# Fitting a minibinder to a charged surface of PemK

How can a small helical protein grip a surface that water already solvates well? That was the problem posed by this site on the growth inhibitor PemK, from Actinomycetes, where acidic and basic side chains mingled with a few aromatic rings across loops and strands.

The target: MTTFSESQAEFPGAEGPYATTEADPGDVGAVRTQYAPEHDGDPDPGEIVWTWVPYEERDGRGKDRPVLVVAREEAGTLLAVQLTSKRHDGGDWLAIGAGPWDREGRDSWVVLDRVLRVHDRGMRREACALDRGRFNLVVNRLRELYGWA

The starting 69-residue binder: SLEVVIELFREIFKKNGVEVPDEEILAILAEELMGSGSDVVENGIKDDEDLDILYYYKRKAKRLEKAQQ

Every structure and outcome here was predicted by computation, and none was checked by experiment. Each mutant was made from, and compared with, the best binder so far, called the parent.

## 1. E23D and E65K

Neither binder E23, in helix 2, nor E65, in helix 3, had a steady partner on the target. With E23D and E65K, the prediction was that the binder may well bind far more avidly, and this mutant became the parent.

Both positions stayed out of contact, although binder E19 gained a backbone hydrogen bond to target E57. Reduced negative charge might have helped, but the contacts offered no clear explanation.

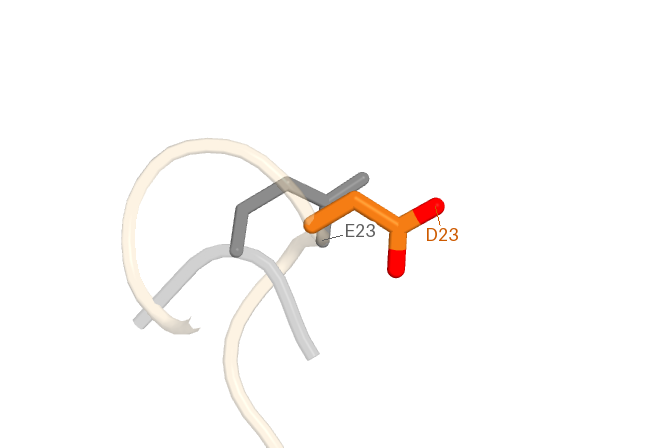
E23D, with the old side chain gray and the new orange; target residues, blue in close-ups, were too distant to draw. Here and below, any dashes link polar atoms that lie close in one sampled model; the text follows the consensus of the predictions, so the two can differ.

## 2. N16Q and Y56T

Binder N16, in helix 1, grazed target R61. Binder Y56, in helix 3, lay against target H88, D92, W93 and D113 and hydrogen-bonded to D92. Our model estimated that N16Q with Y56T greatly diminished binding.

Q16 made a backbone hydrogen bond to target R61, while T56 kept only target W93. Threonine was probably too small to replace the ring, though the mutations were not tested separately.

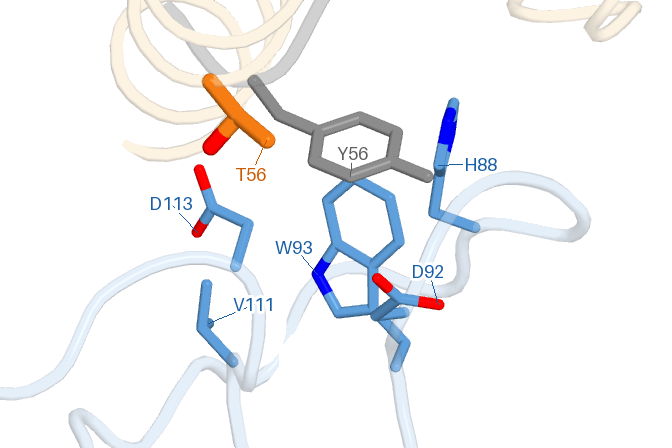
Y56T beside target H88, D92, W93 and D113.

## 3. M34E

Binder M34, in helix 2, made no lasting target contact. In simulations of the complex, the M34E mutant was predicted to bind far less favorably than the parent.

E34 found no partner either, and binder E19 and Y55 lost their hydrogen bonds to target E57. Replacing a hydrophobic side chain with a charge may have disturbed the binder's own packing.

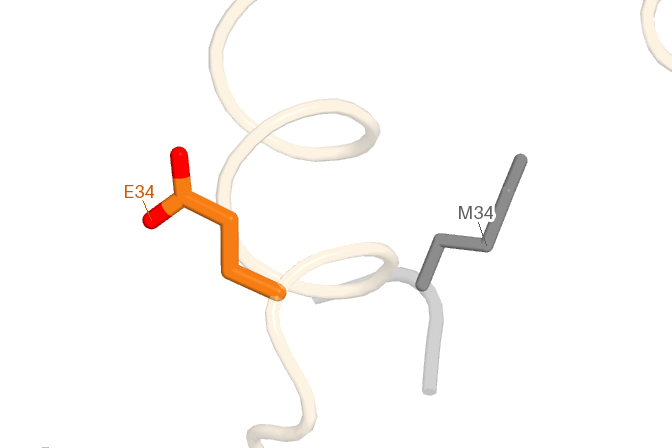
M34E, with the old binder laid onto the new pose and no target residue near enough to draw.

## 4. N16L and E49L

Binder N16 brushed target R61, while E49, in helix 3, nestled against target T84, S85 and K86 and hydrogen-bonded to S85. N16L and E49L on the binder: predicted binding went sharply down against the parent.

The mutant could not be placed reliably. Leucine's side chain offered no hydrogen bonds to that polar patch, a plausible cause, though N16L may have contributed.

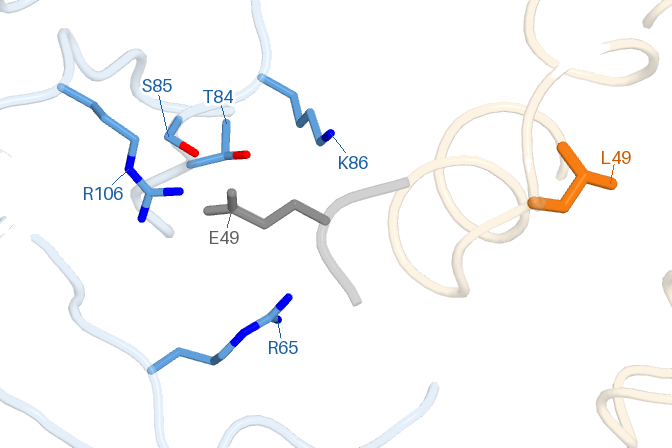
E49L laid onto the parent's pose, near target R65, T84, S85 and K86.

## 5. R63P

Binder R63, late in helix 3, formed salt bridges with target D92 and D113. What was modeled here was R63P, and it appeared to impair binding severely.

P63 held no steady contact, and binder Y56 lost its hydrogen bond to target D92. Proline removed a complementary charge and probably distorted the helix too.

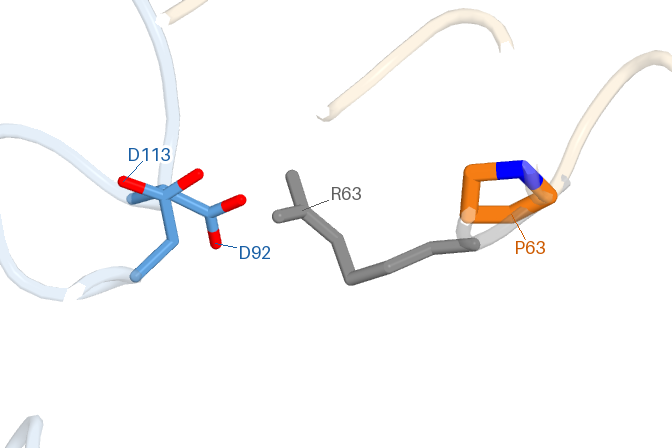
R63P beside target D92 and D113.

## 6. D52T and K58L

In helix 3, binder D52 formed a salt bridge with target R65 and a hydrogen bond with Q82, while binder K58 just reached target E57. Carrying D52T and K58L, the binder was predicted to bind worse than the parent.

T52 hydrogen-bonded to both old partners, and L58 skimmed target E56. Neutral hydrogen bonds seemed a poor substitute for the salt bridge, although losing the lysine may also have mattered.

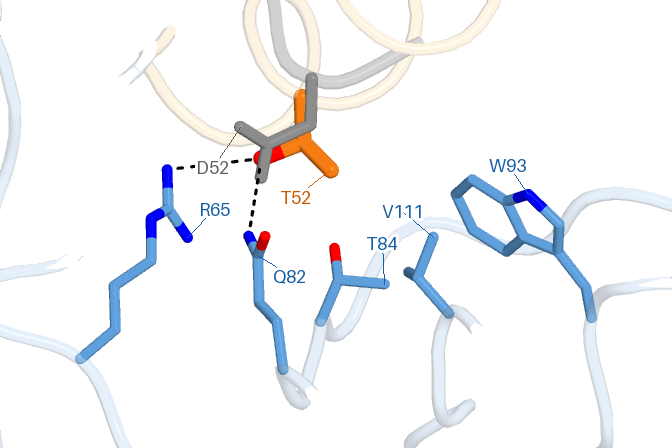
D52T among target R65, Q82, T84 and W93.

## 7. D50N and Y57L

Also in helix 3, binder D50 paired with the charge of target K86, and binder Y57 leaned on target H88. With D50N and Y57L, the binder was expected to bind much as before, and the parent was kept.

N50 scarcely reached target K86, and L57 lost contact. The binder shifted, bringing its E32 and S36 to target H88, which perhaps offset those losses.

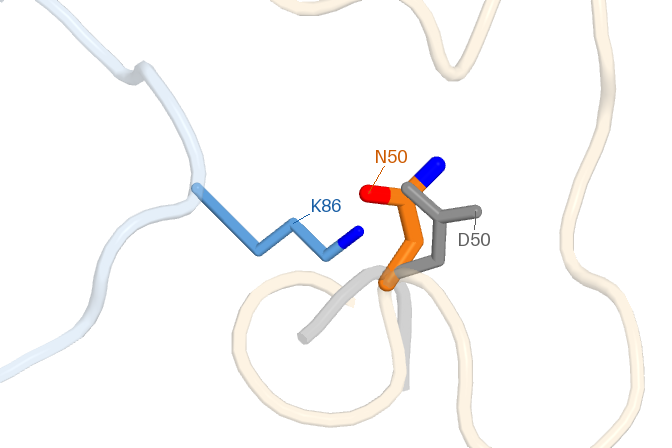
D50N beside target K86.

## 8. Y56K

The ring of binder Y56 spanned target H88, D92, W93 and D113. Our model estimated that Y56K diminished binding drastically.

No dependable arrangement of the complex emerged. Lysine might seem suited to two aspartates, but charge apparently could not replace broad aromatic packing against histidine and tryptophan.

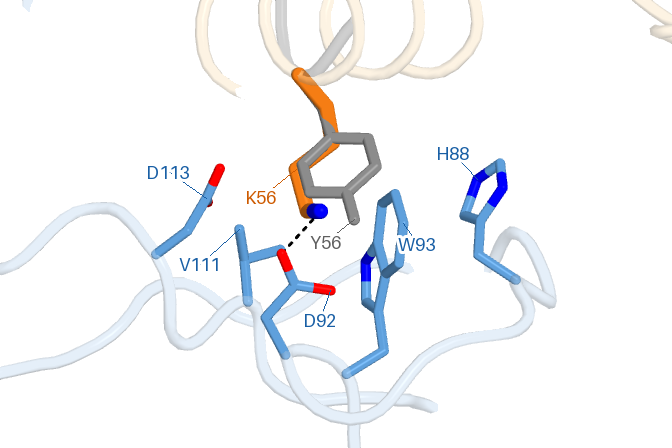
Y56K among target H88, D92, W93 and D113.

## 9. E49P and R59Q

Binder E49 hydrogen-bonded to target S85. Binder R59, in helix 3, formed salt bridges with target E56 and D113, close to the like-charged R114. In simulations, the mutant with E49P and R59Q was computed to bind far less favorably than the parent.

Its position on the target was uncertain. Losing polar anchors at two points along the helix was the likely cost, with neither mutation isolated.

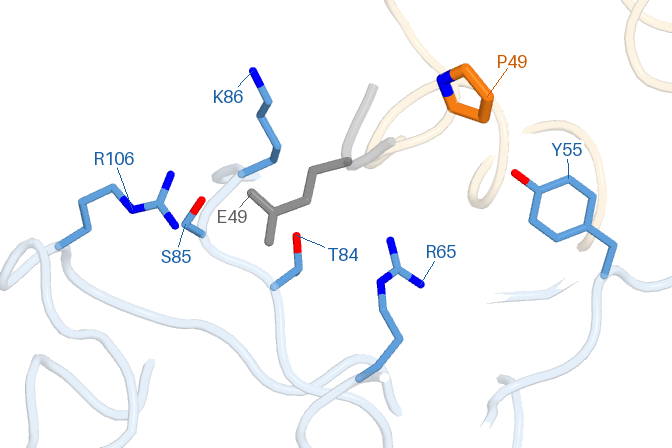
E49P laid onto the parent's pose, near target R65, T84, S85 and K86.

## 10. E19D and D47E

In the binder's loops, E19 made a backbone hydrogen bond to target E57, and binder D47 a salt bridge to target K86. E19D and D47E on the binder: computed binding went down against the parent.

Both positions lost contact, the binder moved, and its E49 lost a hydrogen bond to the backbone of target S85. Since charge was conserved, side-chain length or loop shape probably mattered.

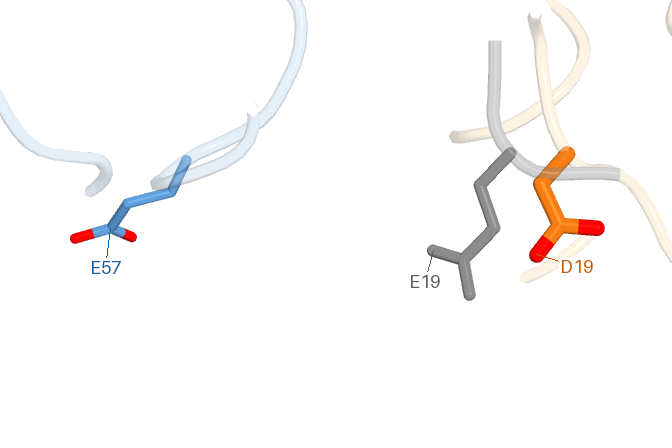
E19D beside target E57.

## 11. E49D and D50E

Binder E49 hydrogen-bonded to target S85, and binder D50 formed an ion pair with target K86. The swap modeled here, E49D with D50E, appeared to impair binding.

D49 gained salt bridges to target K63 and R65 but released S85, while E50 touched target K86 without a salt bridge. The new ion pairs seemingly did not repay the lost interactions.

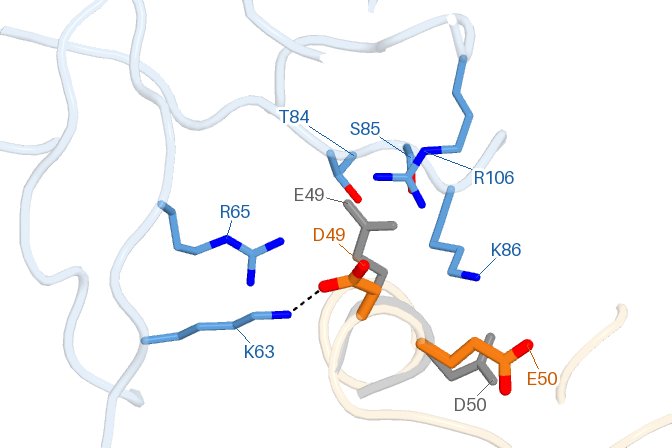
E49D and D50E near target K63, R65, S85 and K86.

## 12. N16S and Y57T

Binder N16 lightly touched target R61, and binder Y57 rested on target H88. Carrying N16S and Y57T, the binder was predicted to bind far worse than the parent.

The model gave no trustworthy placement. Leucine had been tolerated at 57 alongside D50N, so losing the ring seemed an insufficient explanation. Threonine's low helix propensity, or the mutation at 16, might have been responsible.

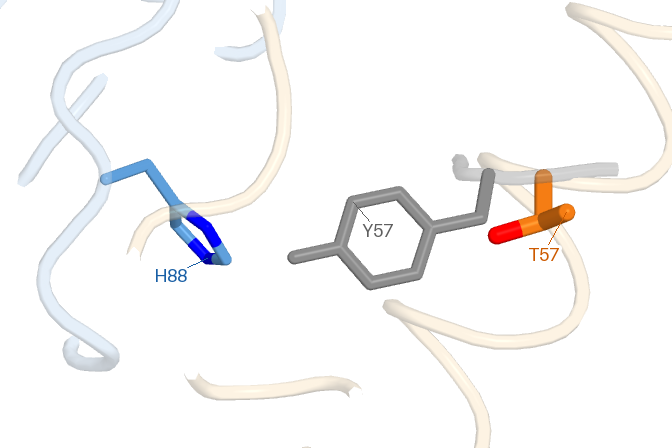
Y57T beside target H88.

## 13. E49V and D52I

Binder E49 and D52 together engaged target R65, Q82, T84, S85 and K86. With E49V and D52I, the model suggested, the binder may well bind far less avidly.

No convincing complex was found. Two hydrophobic, beta-branched side chains probably left the target's polar groups unsatisfied and may have weakened the helix.

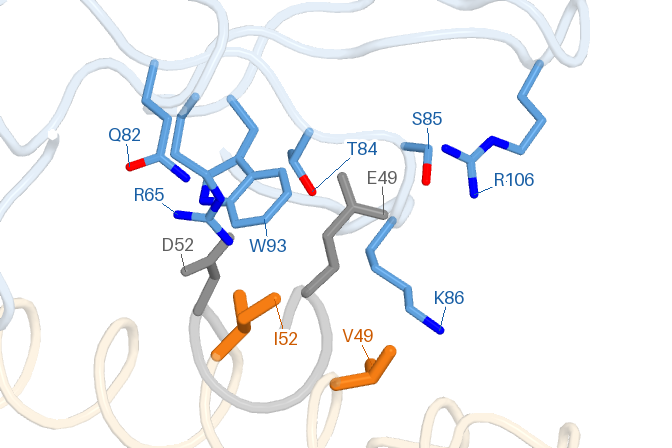
E49V and D52I laid onto the parent's pose, near target R65, Q82, S85 and K86.

## 14. R59Y

Binder R59 bridged target E56 and D113 while lying against R114. Our model estimated that R59Y left binding about unchanged, so the parent stayed.

In a shifted pose, Y59 lay against target E22 and R114. New packing and relief of the repulsion between arginines may have balanced the lost salt bridges.

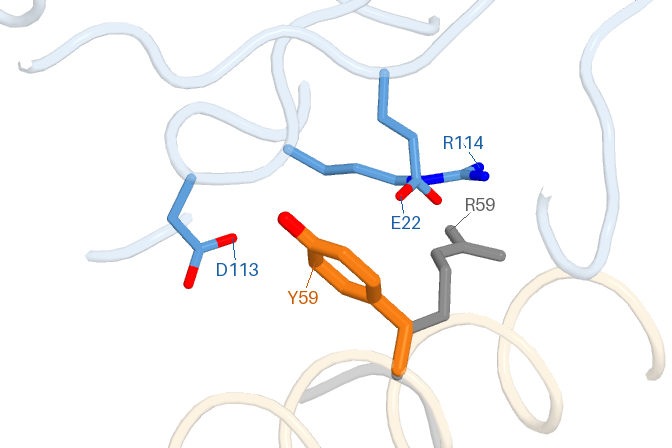
R59Y near target E22, D113 and R114, with the old binder laid onto the new pose.

## 15. V5T and K58R

Binder V5, in helix 1, had no steady target contact, and K58 only grazed target E57. In simulations, the mutant with V5T and K58R was predicted to bind more favorably than the parent, and both mutations were carried forward.

T5 stayed out of contact, while R58 formed salt bridges with target E56 and E57. Arginine's broad guanidinium group plausibly suited the adjacent acids, even as binder Y56 slipped off target H88. A contribution from V5T remained possible.

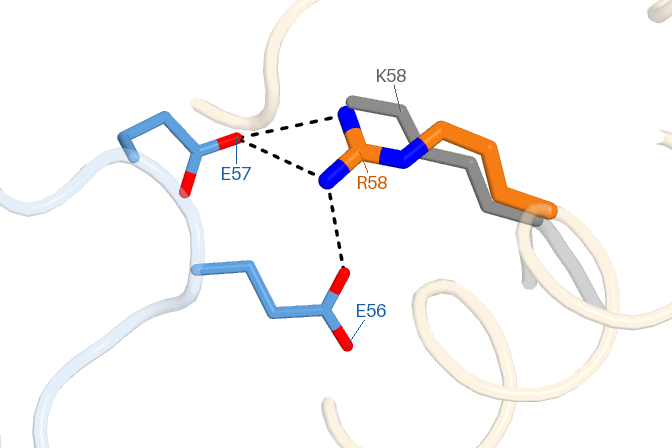
K58R beside target E56 and E57.

## 16. D22S

Binder D22 sat in a loop, with no regular target partner. D22S on the binder: predicted binding went up against the parent, and this mutant replaced it.

S22 made no steady contact either. Elsewhere, binder G17 and E19 lost hydrogen bonds to the target, while binder E32 and S36 met target H88, and S36 bonded backbone to backbone with target D89. The effect was presumably indirect.

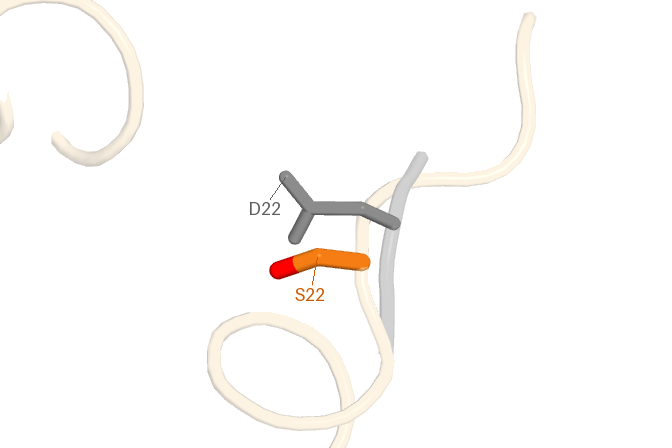
D22S, with the old binder laid onto the new pose and no target residue within drawing range.

## 17. Y56E

Binder Y56 again touched target H88, D92, W93 and D113, hydrogen-bonding to the backbone of D92. What was modeled in this case was Y56E, and it appeared to impair binding greatly.

The binding geometry was unresolved. Glutamate likely sacrificed the aromatic packing while bringing a negative charge toward two aspartates.

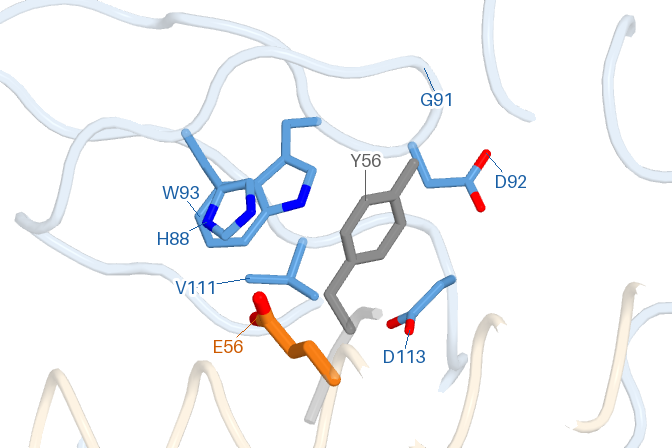
Y56E among target H88, D92, W93 and D113.

## What the predictions favored

The best design carried V5T, D22S, E23D, K58R and E65K. It was predicted to bind far better than the start, with a confidently modeled interface.

Its sequence: SLEVTIELFREIFKKNGVEVPSDEILAILAEELMGSGSDVVENGIKDDEDLDILYYYRRKAKRLKKAQQ

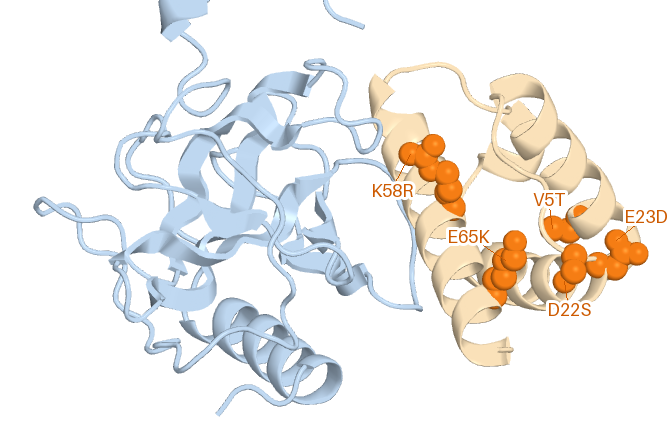
The final complex, with the target pale blue, the binder pale orange and the mutated side chains as orange spheres.

The predictions favored a binder whose helix 3 matched the target's charges along its length. At one end, binder D47, D48, E49, D50 and D52 faced target K63, R65, K86 and R106. Glutamate at 49 and aspartate at 52 looked best suited, though they were only changed in double mutants. In the middle, binder Y56 covered the patch around target W93, and no replacement tried matched tyrosine. Beyond it, binder R58, R59 and R63 met target E56, E57, D92 and D113, with tyrosine also tolerated at 59.

The predictions disfavored small or charged side chains at binder position 56, hydrophobic replacements at 49 and 52, proline in helix 3 and glutamate at 34. Even exchanging one acid for another at the interface carried a predicted cost, and positions outside it mattered in ways that contacts alone did not explain.